Q: The target is the prophage integrase IntA from Pseudidiomarina: MPRNTKPLSAREVSEAKPKDKEYNLSDGQGLHLRVKPSGKRVWIFNYFEPFTKRRRNLTLGTFPDLSLALAREKRQQNRELLAQDIDPISHRDEQFETKRAAANNTFKAGRV

The starting binder is a nanobody, numbered sequentially along its chain: QVQLVESGGALVQPGGSLRLSCAASGFAVSNRYMRWYRQAPGKEREWVAGMFSISGSTSYEDSVKGRFTISRDDARNTVYLQMNSLKPEDTAVYYCNVLLRRNYWGQGTQVTVSS

Computed backbone of the complex, before any changes:
């Protein structure tokens, strides 16, 4: 992911049109807007997992429900997690697993 | 040495308030994503709240939003959890957490909300 990518304008985001294949518009520092052939526009945070160094994509939300400004805020939060060796996807899964376990009344013993 | 010490847990009536403290040593709370977790008897430990170091942004588990507030005092190297409108389902041992090279946990502080 290039660190020197020119930031997106609100106009570029709102005017992004679908093409035959999905494509990405980069806002820099791992944030990009994925434009699908259907016209769906999805905010993606691309990063390297701290332990495995594997490239990962975290879906942040769909434009316009998640604005460019809010997507940038989520990018900053995830970059803070990475700077502290916390994997953003694992953090999200921990939060989701808590909600799922409560809803399903599933017992799970875990310690770290 | 890294150490986290929780305090402030008590027995309270429903609708009451408590303020939990997590005194940290061996690192600066202002430089780390600090979290509160809780564990009720026989249940999984669950995430409650987190505070980002750089932005100061906070996030909360859905059932505590609007009732609980995480904060910190950098001069005292202490993280707080203000708990208002307490309910019986908030009864748990509350833990403060930080990830450095590994997860560090305190011994926890018991909060009991009697019906």
């Amino acid at each position: 992911m290039p660190r020197n990518t020119k930031p997106l304008s609100a106009r570029e985001v709102s005017e992004a049109k679908p093409k035959d294949k999905e494509y990405n518009l980069s806002d820099g520092q791992g944030l990009h807007l994925r434009v699908k052939p259907s016209g769906k526009r999805v905010w993606i945070f691309n990063y390297f997992e701290p332990f495995t160094k594997r490239r990962r994509n975290l879906t942040l939300g769909t434009f316009p429900d998640l604005s460019l400004a809010l997507a940038r805020e989520k990018r900053q939060q995830n970059r803070e997690l990475l700077a502290q060796d916390i994997d953003p996807i694992s953090h999200r899964d921990e939060q989701f697993e808590t909600k799922r376990a409560a809803a399903n009344n599933t017992f799970k013993a875990g310690r770290v | 040495q890294v150490q986290l010490v929780e305090s402030g847990g008590a027995l309270v009536q429903p609708g009451g308030s408590l303020r939990l403290s997590c005194a940290a040593s061996g690192f600066a709370v202002s430089n780390r994503y600090m979290r509160w977790y809780r564990q009720a008897p026989g249940k999984e430990r669950e995430w409650v709240a987190g505070m980002f170091s750089i932005s100061g942004s906070t996030s909360y588990e859905d059932s505590v939003k609007g009732r609980f507030t995480i904060s910190r005092d950098d001069a005292r190297n202490t993280v707080y959890l203000q708990m208002n409108s307490l309910k019986p389902e908030d009864t748990a041992v509350y833990y403060c957490n930080v990830l450095l090279r590994r997860n560090y946990w305190g011994q926890g502080t018991q909060v009991t909300v009697s019906s």

Where does it sit?

A: All structures and binding effects here are predictions, not measurements. The site is mostly helical. Binder Y33 in CDR1 and F52 in CDR2 lie against target L81, and the CDR2 backbone hydrogen-bonds to target E80. CDR3 reaches target I86, while the framework meets target E94, Q95, T98 and K99.

Q: What does Y33R/S53G/N103L do?

A: Predicted affinity falls, and the start remains the incumbent. Y33 packs against target L81, I86 and H91, S53 hydrogen-bonds to target E80, and CDR3's N103 has no stable contact. The variant cannot be placed reliably; arginine may suit that partly hydrophobic patch poorly.

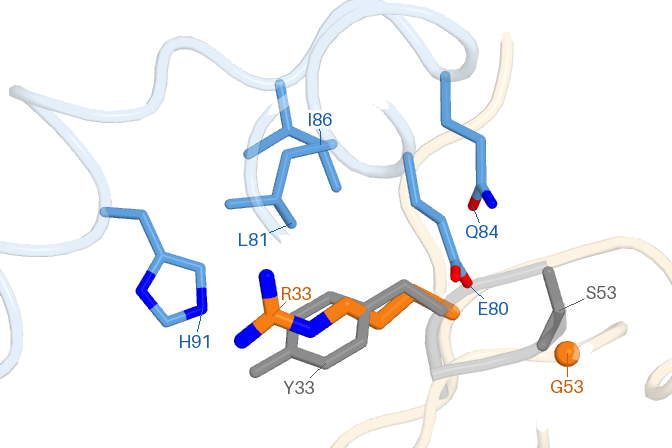
Y33R/S53G overlaid on the earlier pose near target E80, L81 and H91, with old side chains gray, new ones orange and target residues blue. Only one of the repeated predictions is pictured each time, with dashes for its possible hydrogen bonds; the text goes by what most predictions agree on, which may be fewer bonds.

Q: And S59I/V98L/L99R?

A: It is far superior by the score and becomes the incumbent. In CDR3, R99 keeps leucine's packing against target I86, plausibly through its long aliphatic stem, and adds a backbone hydrogen bond to target Q84. L98 grazes target Q84, and CDR2's I59 brushes target H91 and Q95. The pose shifts: Y33 gains packing and a backbone hydrogen bond with target E80, W47 meets target E94, and E46 leaves target T98. No substitution can be credited alone.

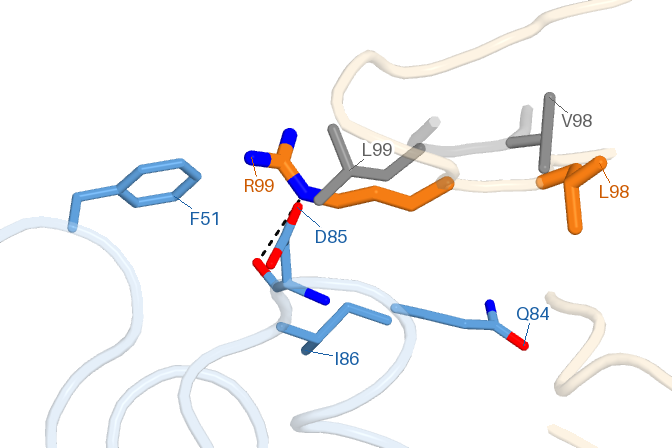
L99R/V98L beside target Q84, D85 and I86.

Q: What about R32N/Y33D/L100I?

A: Predicted affinity falls steeply, leaving no dependable pose. In the incumbent, CDR1's R32 rests against target Q84, which CDR3's L100 skims. Aspartate at 33 removes the ring and may be repelled by target E80.

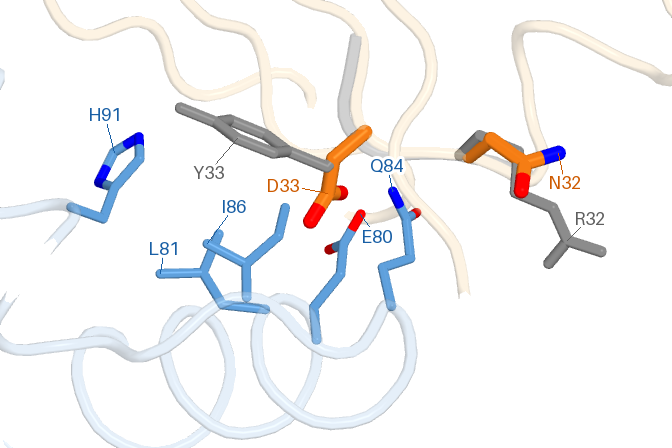
Y33D/R32N overlaid near target E80, Q84 and H91.

Q: How does R35I/F52H/S55K fare?

A: It is far inferior by the score, and its placement is uncertain. R35 in CDR1 and S55 in CDR2 touch the target only lightly, whereas F52 packs against target Q77, E80 and L81. The more polar histidine may replace that packing poorly.

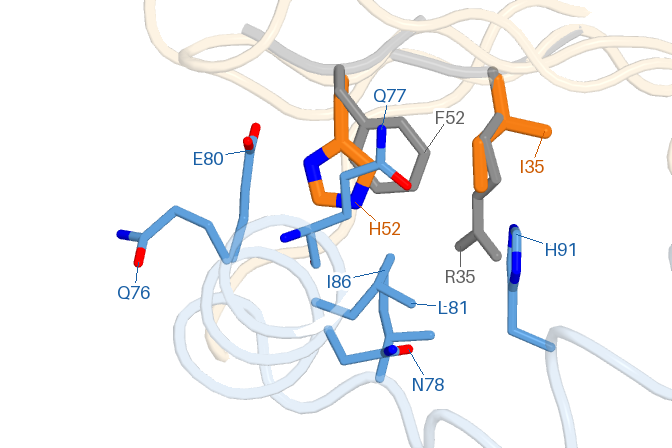
F52H/R35I overlaid near target Q77, L81 and I86.

Q: And F52Y/L100F/R101S?

A: Predicted affinity drops sharply. Tyrosine adds a hydroxyl to the packed ring at 52, while the CDR3 substitutions alter light contacts around target Q84 and D85. Without a reliable pose, the cause stays open.

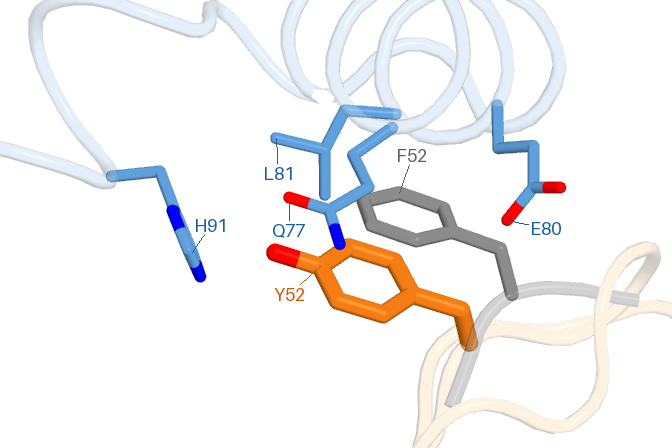
F52Y with target Q77, E80 and L81.

Q: What happens with F52Y/S57D/I59V?

A: This variant is also far inferior by the score, with no settled pose. CDR2's S57 hydrogen-bonds to target E73 and Q77, so aspartate could face a like charge. V59 shortens a marginal contact, and F52Y is again a suspect.

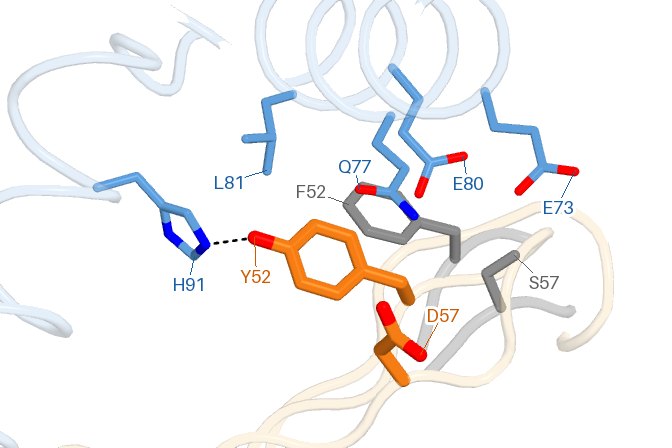
F52Y/S57D beside target E73, Q77 and L81.

Q: And F52I/S53H/I59L?

A: Predicted affinity falls a long way. Isoleucine keeps position 52 hydrophobic but lacks a flat face, and histidine may crowd target E80 where S53 hydrogen-bonds. No trustworthy pose confirms either idea.

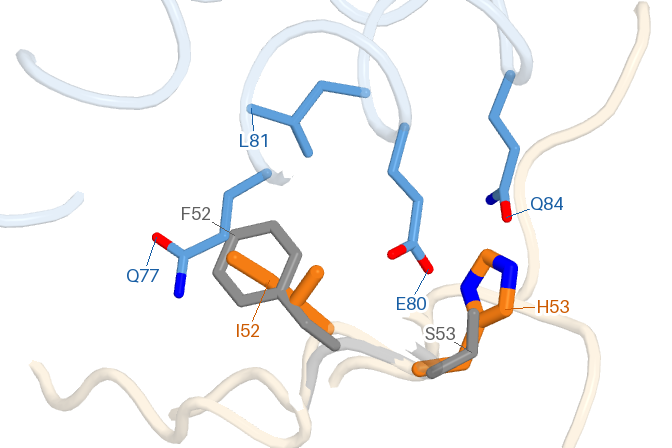
F52I/S53H overlaid near target Q77, E80 and L81.

Q: What of F52N/L100Q/R101S?

A: By the score it is much inferior, and its pose is unresolved. Small, polar asparagine probably cannot cover target L81 as F52 does, though the CDR3 substitutions near target Q84 may contribute.

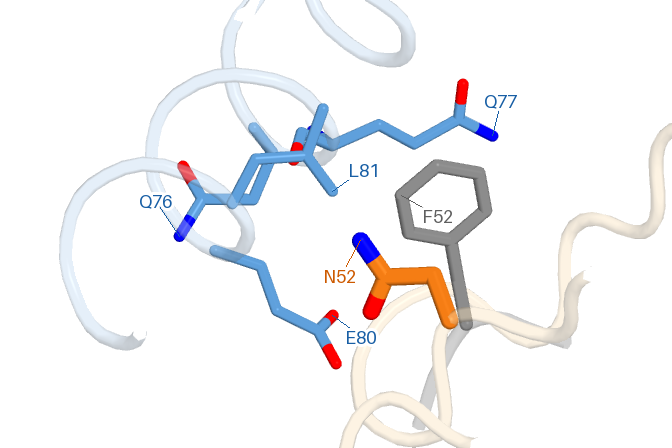
F52N overlaid near target Q77, E80 and L81.

Q: What does S55R/S57K/L100Y do?

A: Predicted affinity rises, making this the incumbent. The pose shifts, and K57 trades serine's hydrogen bonds for a salt bridge with target E73. Y100 packs against target Q84, which leucine only grazes, while R55 has no stable partner. Charge pairing or the broader ring could explain the gain.

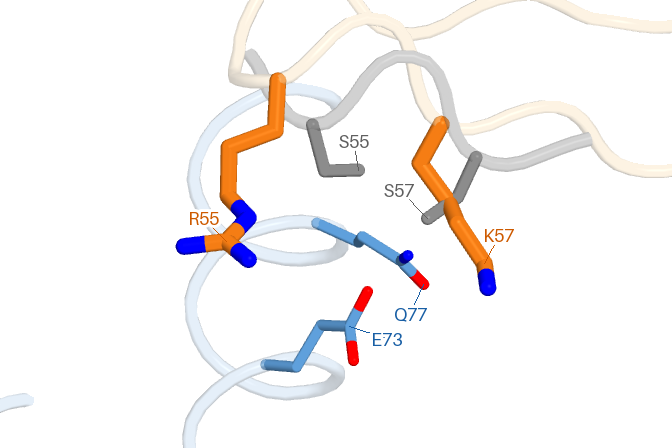
S57K/S55R with target E73 and Q77.

Q: And R32Q/K57L/L98T?

A: It is far inferior by the score and cannot be placed confidently. Leucine cannot keep K57's salt bridge to target E73, and both other substitutions alter residues touching target Q84. Their effects cannot be separated.

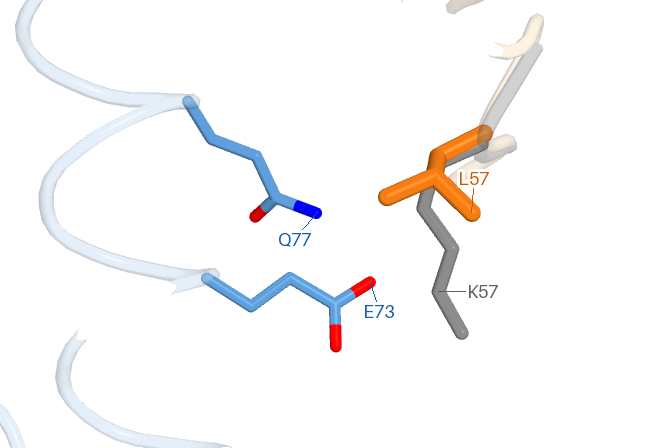
K57L overlaid near target E73 and Q77.

Q: How about R35K/I59F/R99V?

A: Predicted affinity plunges, and no clear pose emerges. Lysine may not reproduce R35's salt bridge with target E94, and F59 adds bulk near target H91. Short, branched valine may fit poorly where R99 meets target Q84 and I86.

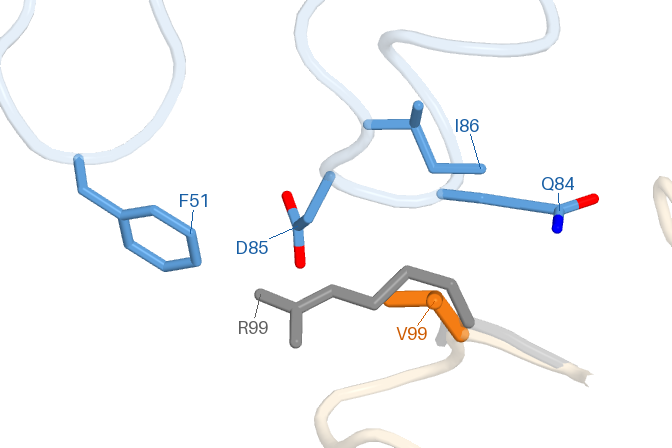
R99V overlaid near target Q84 and I86.

Q: And I59S/R99L/Y100L?

A: The variant is much inferior by the score, with an uncertain pose. All three positions revert to their starting residues. Losing R99's backbone hydrogen bond to target Q84 may matter, since L99 lacks it in the starting design.

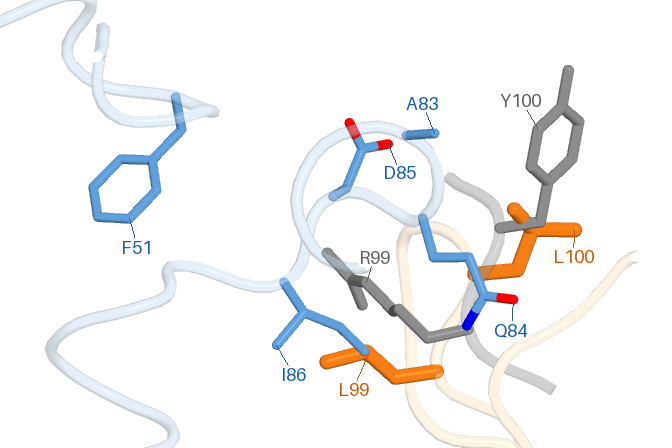
R99L/Y100L beside target Q84, D85 and I86.

Q: What comes of I54H/K57A/Y100L?

A: It is superior by the score and takes over as incumbent. CDR2's H54 keeps isoleucine's packing against target Q76 and backbone hydrogen bond to target E80, and L100 still packs against target Q84. A57 gives up the salt bridge and merely brushes target Q77, so that bridge appears dispensable. These contacts do not explain the gain.

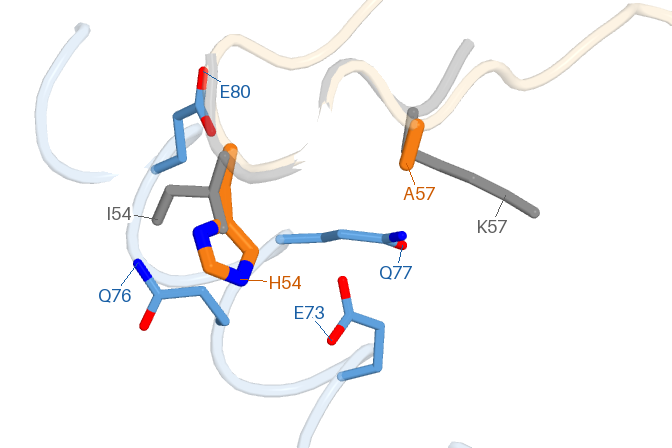
I54H/K57A with target E73, Q76, Q77 and E80.

Q: And Y33V/L98W/R101N?

A: Predicted affinity falls heavily, with no credible pose. Valine lacks the reach of Y33, which spans target E80, L81, I86 and H91. Tryptophan may also be too large at 98, while N101 replaces only a glancing contact.

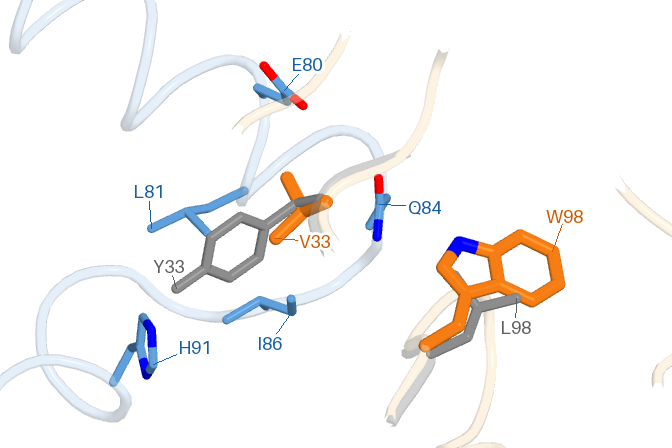
Y33V/L98W overlaid near target L81, Q84 and H91.

Q: How does N31S/H54I/R99F compare?

A: It is far inferior by the score. CDR1's S31 still grazes target Q84, I54 keeps the backbone hydrogen bond to target E80, and F99 retains arginine's contacts while adding packing against target D85. Y33 loses its packing against target E80, though I54 gains some. An uncharged ring may suit the acidic neighbor less well, but such modest changes hardly explain the large drop.

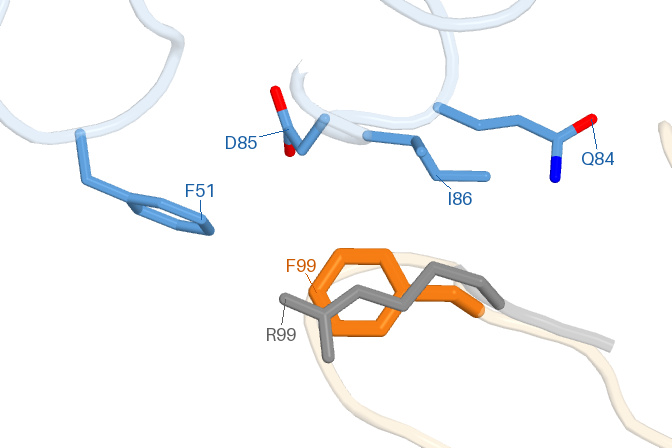
R99F beside target Q84, D85 and I86.

Q: And F52H/S53R/I59V?

A: Predicted affinity falls sharply, and the placement is unreliable. Histidine again makes position 52 more polar. Arginine could in principle pair with target E80, but its bulk may disturb S53's backbone hydrogen bond there.

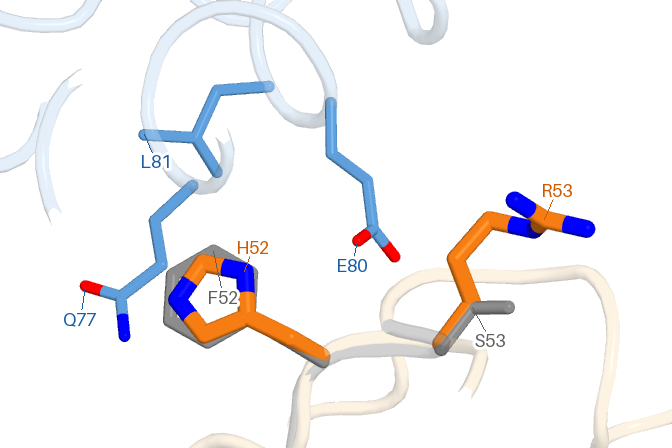
F52H/S53R overlaid near target Q77, E80 and L81.

Q: What about Y33F/F52Y/R99G?

A: By the score it is far inferior, without a convincing pose. Both rings remain, but F33 lacks the hydroxyl to hydrogen-bond with target H91, and Y52 adds one near target L81. Glycine removes the side chain lying against target I86. Any of these could be responsible.

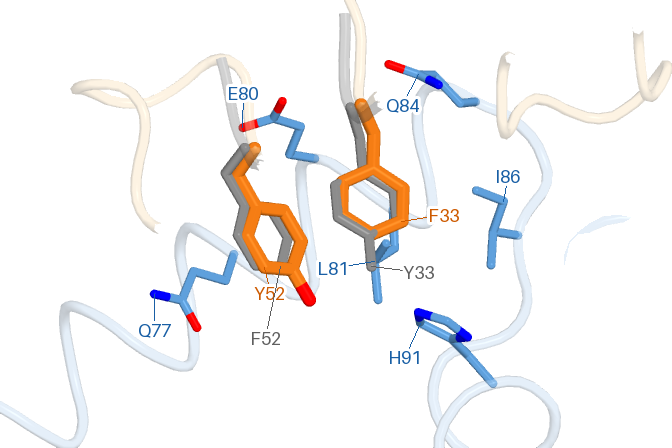
Y33F/F52Y overlaid near target E80, L81 and H91.

Q: And N31L/S53L/L100Y?

A: There is a large fall in predicted affinity, and no firm pose. Y100 is tolerated in an earlier incumbent and N31 only skims target Q84, so suspicion rests on leucine crowding position 53 beside target E80.

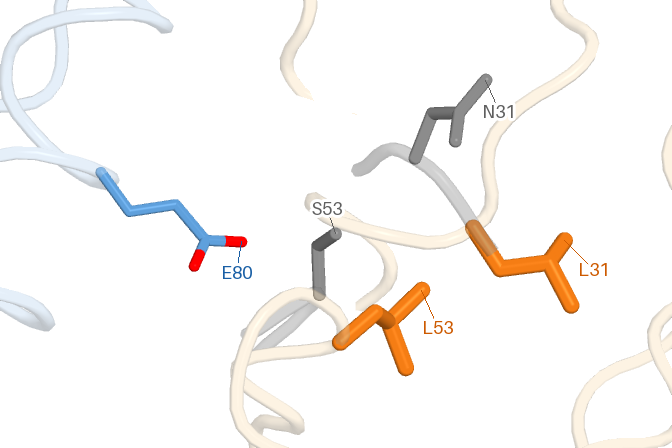
S53L/N31L overlaid near target E80.

Q: What does N31S/Y33D/F52W give?

A: A variant far inferior by the score, whose pose is undetermined. Both rings against target L81 change: one becomes an acid near target E80, and the other grows, perhaps beyond the available room.

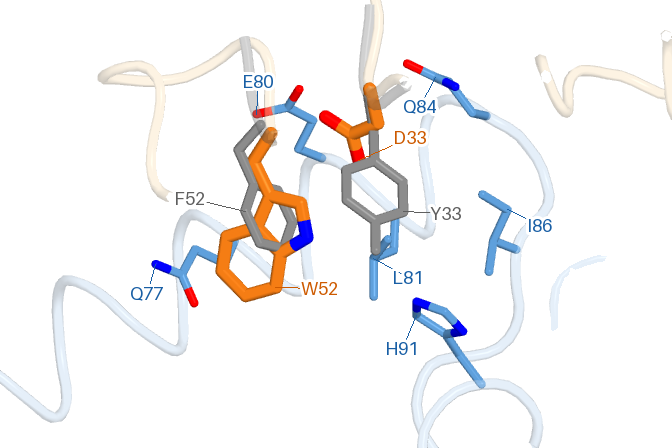
Y33D/F52W overlaid near target E80, L81 and H91.

Q: Which design is best overall?

A: The one carrying I54H/S55R/S57A/S59I/V98L/L99R: QVQLVESGGALVQPGGSLRLSCAASGFAVSNRYMRWYRQAPGKEREWVAGMFSHRGATIYEDSVKGRFTISRDDARNTVYLQMNSLKPEDTAVYYCNLRLRRNYWGQGTQVTVSS

It is far superior to the start by the score, and its interface is confidently predicted. In this model, R55 forms a salt bridge with target E73.

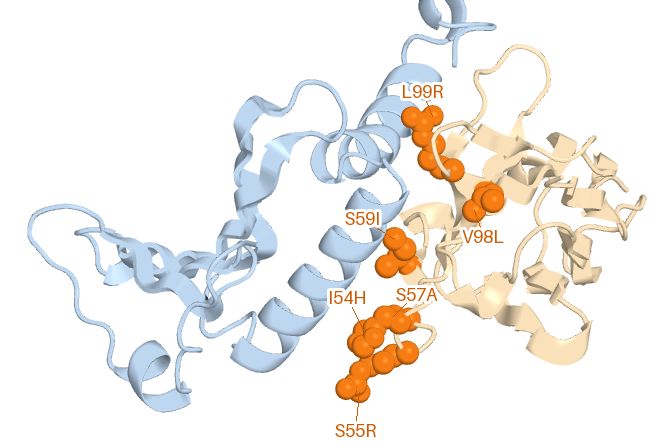
The whole final complex, target pale blue and binder pale orange, with side chains that differ from the start as orange spheres.

Q: So what does this target want from a binder?

A: The predictions favor tyrosine at 33 and phenylalanine at 52 around target L81, with a small serine at 53 where the backbone meets target E80. They favor arginine at 99 against target Q84 and I86, introduced together with I59 and L98, and accept leucine or tyrosine at 100. Around this core, binder R35, R55 and D62 pair with target E94, E73 and K99, respectively.

They disfavor replacing either central ring, even conservatively, adding bulk at 53, removing R99, or placing acids near target E73 and E80. Because every variant combines substitutions, each preference for a single position remains an inference.